Engineer: Which surface of the target, a gammaproteobacterial molybdopterin synthase catalytic subunit, does this nanobody cover?

Target: MSNKTPTENIKISIQKSDFSIEKENNFLSNQAPETGAVVTFTGRVREFSEQPDVTGLFLEHYPGMTEKSLKRIIEQAQQRWDIQRISVIHRIGSLAVEDQIVFVGVSSAHREAAFEAARYIMDYLKTEAPFWKKEITRSGEHWVEAREKDQTARARWSAPD

Starting nanobody: QVQLVETGGGLVQAGGSLRLSCAASGNTFGIAAMGWYRQAPGKQRELVAAITSKGITAYADSVQGRFTISRDNAKNAVYLQMNSLTPEDTAVYFCNALQLIPRPFEGRKDYWGQGTQVTVSS

Predicted starting complex, target first:
């Protein structure tokens, strides 16, 4: 088993500021002679054809909860695959089209472990991570999750007397 | 404005169980998550458990496996089932709700209950 503590090999950051892919690649592989594979993923804000007036996003999280959930998923990935280093950075706040949103990087001696662990973490971020998205358009702004909850709440509160 | 009302606190012997309840009332539009925090004397308030409107949960390491958070969306209520309690769980437990708001109030607004005392005796 490794002599290193998990925190020396794990980077988790929820941040407003941008990040450098080169810096994160260096973290994943610098002074790591046994690393045979580095897999990285970068998510970006893109323009959707279904919502062509969307010009940007605003992202929010629940402090404490989001970080703990990410740490647990990363620890689960470390238990399932032979992983050397992991970097996960997720931005919050205002983002424009083409801005970087998220970085997931995994290093391992073996490419299969790196790919599988990176996919495992990305799947969590897409489906279960507690982030909320507000879409910014020329005509206004709306929370994607709040719109669904809003319709449910309105039906509950708007019941006939 | 959102009002949060906690119930279910009290005194219990070690190994026992309690169930906390928190109901949100008022303008509950946009509540995206609710959670329980606790504060023991001389310590900072810490997250115990949280649940999103979609049912995604998170727990502090110290309570994982012993505490279960759940919600009733129709009532805008959240519950914390606390099993296998120890004296280290003694604290004031606060309900929190995260409300997502539009501009000009950026991002969110937090609401807190008054807190309910949980005391676990050995």
């Amino acid at each position: 088993m490794s002599n290193k503590t998990p925190t020396e090999n794990i980077k988790i950051s929820i941040q407003k500021s941008d990040f450098s892919i080169e810096k994160e690649n260096n973290f994943l592989s610098n002074q790591a002679p046994e690393t045979g594979a580095v897999v990285t993923f970068t998510g970006r804000v893109r323009e959707f054809s279904e919502q062509p007036d969307v010009t940007g996003l605003f992202l929010e999280h629940y402090p404490g909860m989001t970080e703990k959930s990410l740490k647990r998923i990363i620890e689960q990935a470390q238990q399932r695959w032979d992983i050397q280093r992991i970097s996960v950075i997720h931005r919050i706040g205002s983002l424009a089209v083409e801005d970087q949103i998220v970085f997931v990087g995994v290093s391992s001696a073996h490419r299969e472990a790196a790919f599988e662990a990176a996919r495992y973490i990305m799947d969590y971020l897409k489906t279960e991570a507690p982030f909320w998205k507000k879409e910014i358009t020329r005509s206004g702004e709306h929370w994607v999750e709040a719109r669904e909850k809003d319709q449910t709440a309105r039906a509950r509160w708007s019941a006939p007397d | 404005q959102v009002q949060l009302v906690e119930t279910g606190g009290g005194l219990v012997q070690a190994g026992g169980s309690l169930r906390l309840s928190c109901a949100a009332s008022g303008n509950t539009f946009g509540i995206a998550a609710m959670g329980w925090y606790r504060q023991a004397p001389g310590k900072q308030r810490e997250l115990v458990a949280a649940i999103t409107s979609k049912g995604i949960t998170a727990y502090a390491d110290s309570v994982q496996g012993r505490f279960t958070i759940s919600r009733d969306n129709a009532k805008n209520a959240v519950y914390l089932q606390m099993n296998s309690l120890t004296p280290e769980d003694t604290a004031v437990y606060f309900c929190n709700a995260l409300q997502l708001i539009p501009r000009p109030f950026e991002g969110r607004k937090d609401y807190w209950g008054q807190g309910t005392q949980v005391t676990v005796s050995s």

Analyst: It covers strands bearing Glu60, Trp132 and Trp143, a loop carrying Tyr62, and the neighbouring helix at Met65. Numbering is sequential along each chain, with no antibody scheme. Structures and outcomes alike are computed, not measured, and each effect comes from comparing predicted interfaces. Every mutant is judged against the template, the best design so far.

Engineer: What does L100Y do in CDR3?

Analyst: It ranks far lower. Leu100 lies against the target's Trp132 and Trp143, whereas with tyrosine no reliable pose emerges. A rigid ring may be too bulky between those tryptophans.

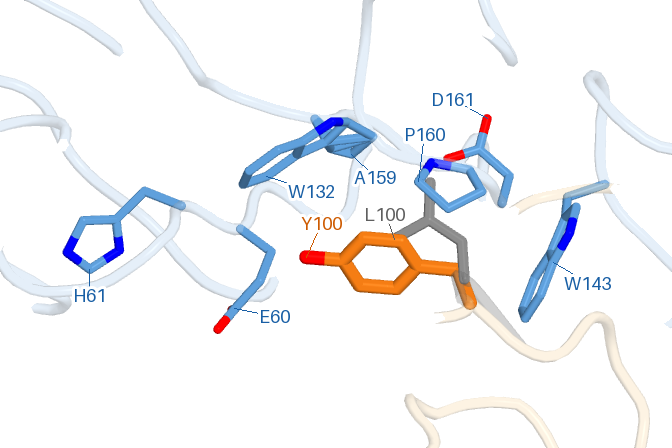
L100Y near target Trp132 and Trp143, with the old side chain gray, the new one orange and target residues blue. In every panel, a dashed line is a polar contact in that particular model; the text counts only contacts that most of the models share.

Engineer: And A50E, in CDR2?

Analyst: The modelled interaction gets much weaker. Ala50 nestles against the target's Tyr62 and Met65, and the glutamate version cannot be placed with confidence. A longer, charged side chain probably suits this snug hydrophobic spot poorly.

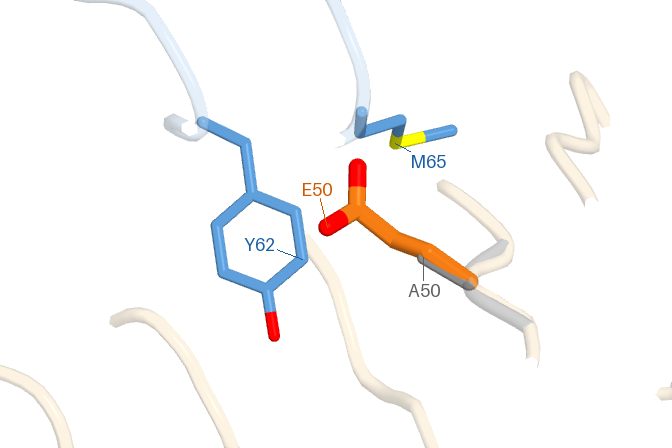
A50E laid onto the earlier design's pose, with target Tyr62 and Met65.

Engineer: How does L100A fare?

Analyst: It is a much poorer predicted binder, with an uncertain binding mode. Alanine presumably cannot reach across the two target tryptophans as leucine does, so shrinking this side chain is no remedy.

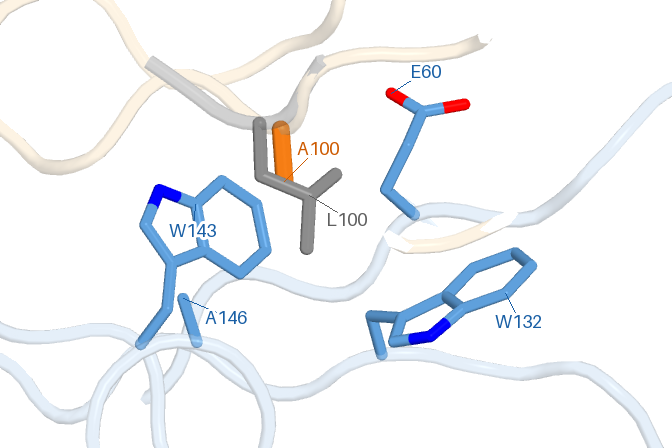
L100A laid onto the earlier design's pose, with target Trp132 and Trp143.

Engineer: What about A32L, in CDR1?

Analyst: The predicted effect is strongly negative. Ala32 rests on the target's Trp132, but leucine yields no dependable complex. Although it is hydrophobic, it may project too far for the space.

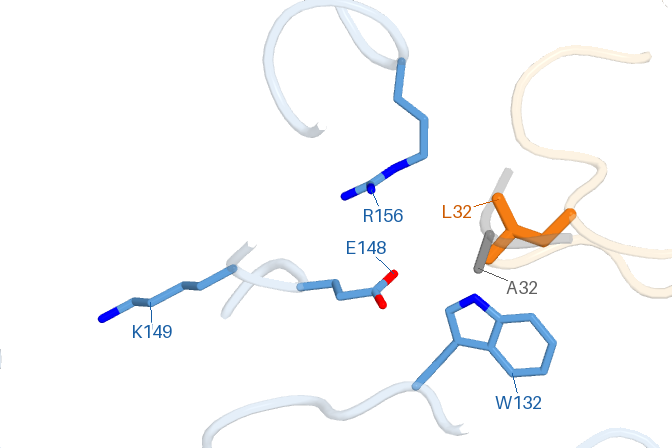
A32L beside target Trp132 and Lys149.

Engineer: What happens with A50V?

Analyst: This mutant ranks far lower, and its placement is unreliable. Valine keeps the nonpolar character that Ala50 offers the target's Tyr62 and Met65. Taken with glutamate, that suggests size is a problem even without charge.

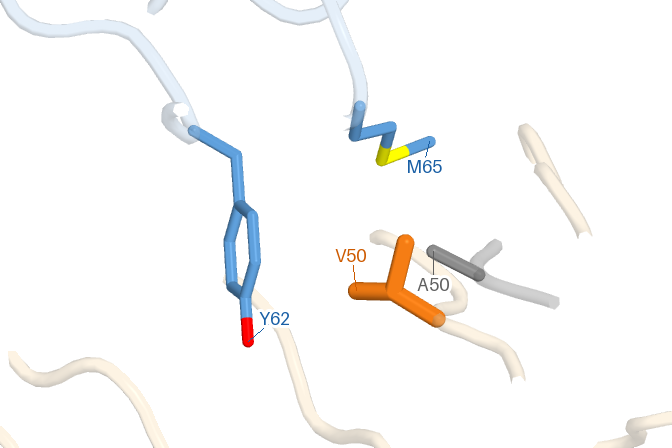
A50V with target Tyr62 and Met65.

Engineer: And L100M?

Analyst: The modelled interaction becomes much weaker, leaving no trustworthy pose. Methionine is close to leucine in size but unbranched and more flexible, so the target's tryptophan pair seems to select for shape as well as hydrophobicity.

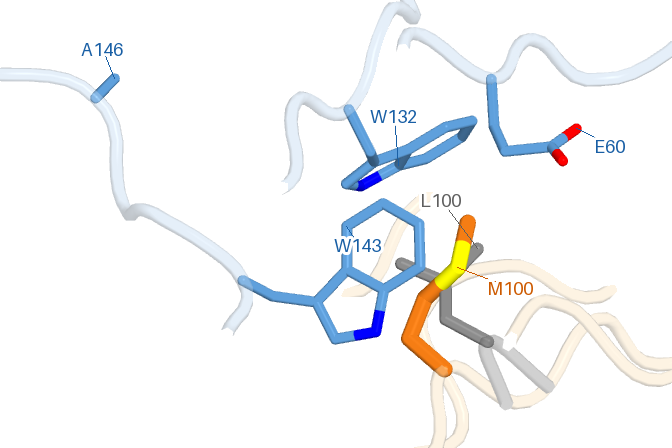
L100M with target Trp132 and Trp143.

Engineer: What comes of E106D, in CDR3?

Analyst: It ranks about the same, so the template stays. Glutamate and aspartate both only graze the target's Phe58 and Lys134, and shortening such a peripheral side chain plausibly matters little. The binder's Phe105 picks up contact with target Ile136, without evident benefit.

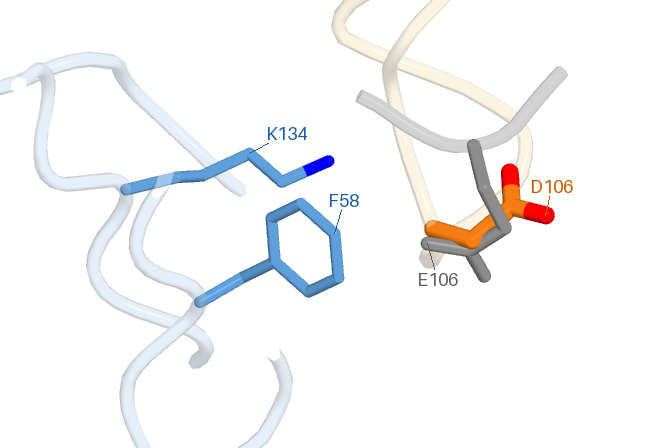
E106D near target Phe58 and Lys134.

Engineer: How about G35S, in CDR1?

Analyst: It makes a far poorer predicted binder. Gly35 just brushes the target's Tyr62, and serine leaves the docking in doubt. Having no side chain here may be what leaves room for the tyrosine ring.

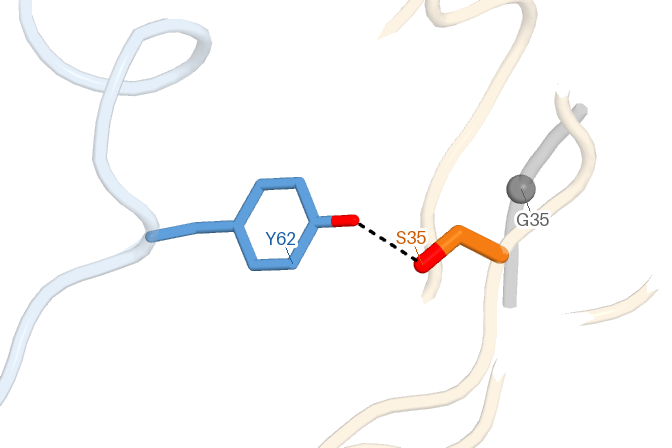
G35S next to target Tyr62.

Engineer: And L100V?

Analyst: The predicted effect is sharply negative, again without a credible pose. Valine is branched but shorter, and may fall short of the target's Trp132 and Trp143. With tyrosine, alanine and methionine also ranking far lower, leucine's particular length and branching appear to matter.

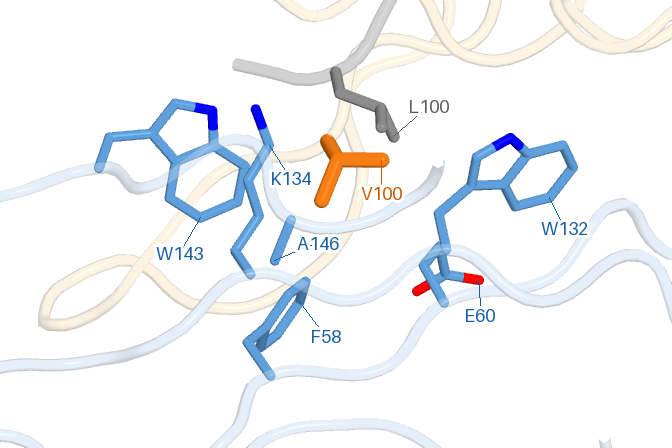
L100V among target Trp132, Lys134 and Trp143.

Engineer: What does A32P do?

Analyst: It ranks higher and becomes the template. Proline leans on the target's Trp132 as alanine does, and the binder's Pro104 gains contact with target Glu141. Unlike leucine, proline curls back onto its own backbone, so it may supply compact nonpolar surface while steadying CDR1.

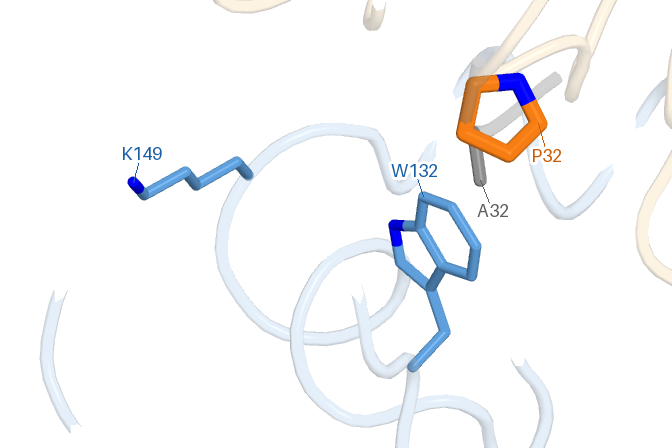
A32P with target Trp132 and Lys149.

Engineer: On that template, what about R108A in CDR3?

Analyst: The modelled interaction gets stronger, and the replacement is carried forward. Arg108 lies along the target's Glu60 and Pro63, making a salt bridge to Glu60 and a hydrogen bond to the His61 backbone. Alanine retains only the packing on Glu60.

Engineer: How can giving up a salt bridge help?

Analyst: The rest of CDR3 adjusts. Its Leu98 settles on target Trp132 and its Phe105 makes a backbone hydrogen bond with target Glu141, while its Leu100 and Pro104 lose contact with target Glu60 and Glu141, respectively. Exposed salt bridges often contribute little, and removing the long arginine may let the loop seat better.

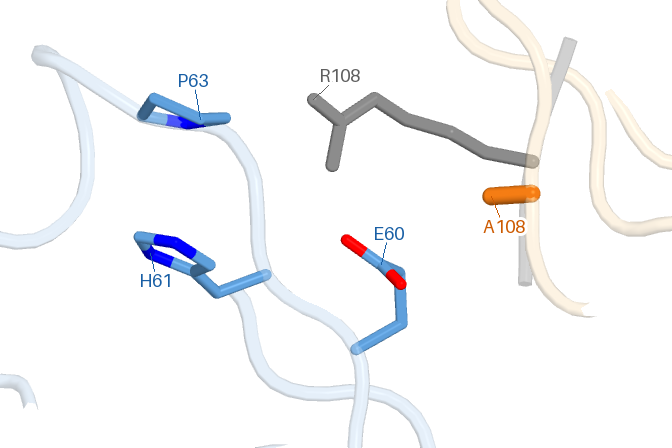
R108A with target Glu60, His61 and Pro63.

Engineer: And P102A, also in CDR3?

Analyst: The predicted effect is roughly neutral, so the proline stays. It only skims the target's Lys134, Glu141 and Trp143. Alanine makes a backbone hydrogen bond to Lys134, which perhaps offsets the loss of proline's rigidity.

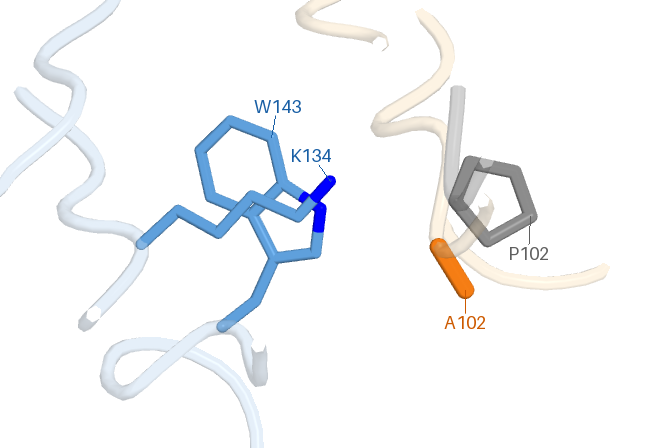
P102A near target Lys134 and Trp143.

Engineer: How does A50V do on the A32P/R108A template?

Analyst: It ranks far lower here too. Alanine's fit against the target's Tyr62 and Met65 again gives way to an uncertain pose, so the changes in the other loops apparently create no extra room.

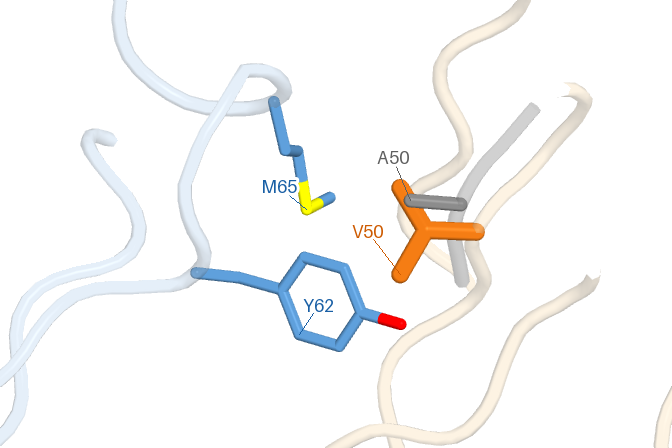
A50V on this template, with target Tyr62 and Met65.

Engineer: What about A108P?

Analyst: That mutant is a poorer predicted binder. Proline keeps alanine's contact with the target's Glu60 and adds one with Trp143, but the binder's Ile101 and Arg103 lose their backbone hydrogen bonds to target Lys134. Its constrained backbone probably pulls CDR3 out of position, costing more than the added packing returns.

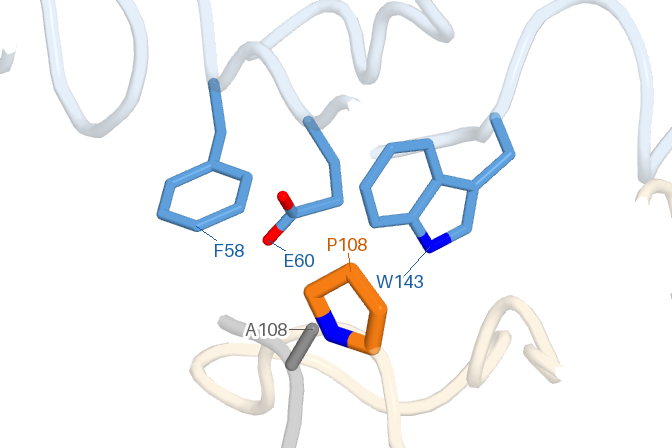
A108P with target Phe58, Glu60 and Trp143.

Engineer: What is the effect of A58E, in CDR2?

Analyst: The predicted effect is positive, and this becomes the template. Ala58 meets only the target's Met65. Glutamate keeps that contact and extends along the helix to Lys68, Ser69 and Arg72, forming a hydrogen bond with Ser69 and a salt bridge with Arg72. Unlike at binder position 50, the carboxylate finds polar and positively charged partners, which likely explains the gain.

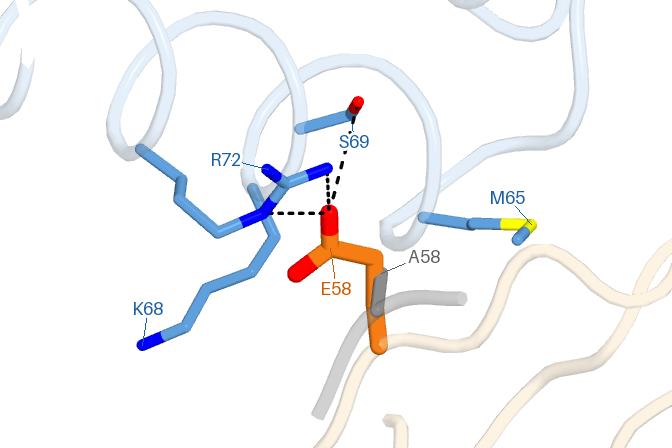
A58E with target Met65, Lys68, Ser69 and Arg72.

Engineer: And P102G?

Analyst: The modelled interaction gets weaker. Glycine, like proline, lies at the fringe of the target's Lys134, Glu141 and Trp143, and the binder's Lys54 even gains a salt bridge to target Glu145. The contacts do not explain the drop. Since alanine is tolerated, glycine may make the loop too flexible.

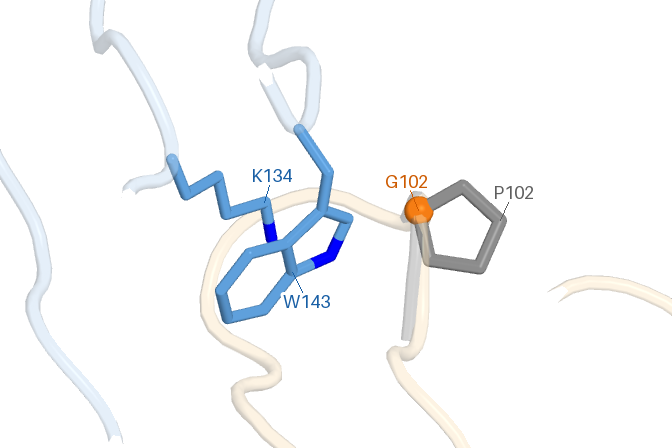
P102G near target Lys134 and Trp143.

Engineer: Which design comes out best overall?

Analyst: A32P/A58E/R108A, which ranks far higher than the start and has a confidently predicted interface.

Its sequence: QVQLVETGGGLVQAGGSLRLSCAASGNTFGIPAMGWYRQAPGKQRELVAAITSKGITEYADSVQGRFTISRDNAKNAVYLQMNSLTPEDTAVYFCNALQLIPRPFEGAKDYWGQGTQVTVSS

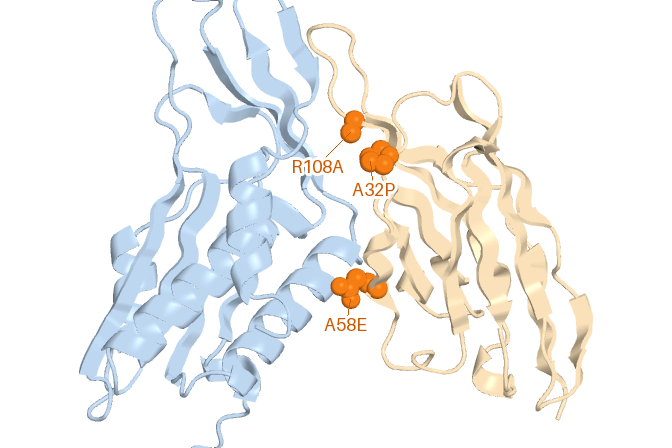
The whole final complex, with the target pale blue, the binder pale orange and the side chains that differ from the start as orange spheres.

Engineer: So what does this target want from a binder?

Analyst: The predictions favor a closely fitted hydrophobic centre. The target's Trp132 and Trp143 take leucine at binder position 100, with compact Pro32 and Leu98 also covering Trp132. Around the target's Tyr62 and Met65, they favor keeping the binder's Gly35 and Ala50 small. The binder's Tyr37, Leu47 and Asn96 also line that region, though no mutant tests them.

At the edges, the predictions favor glutamate at binder position 58, facing the target's Ser69 and Arg72, and alanine at 108. CDR3 makes backbone hydrogen bonds to the target's Lys134, Glu141 and Trp143, so its shape seems worth preserving. Binder position 102 accepts proline or alanine, and 106 either acidic residue.

They argue against enlarging binder positions 35 and 50, swapping out Leu100, or placing leucine at 32, proline at 108 or glycine at 102.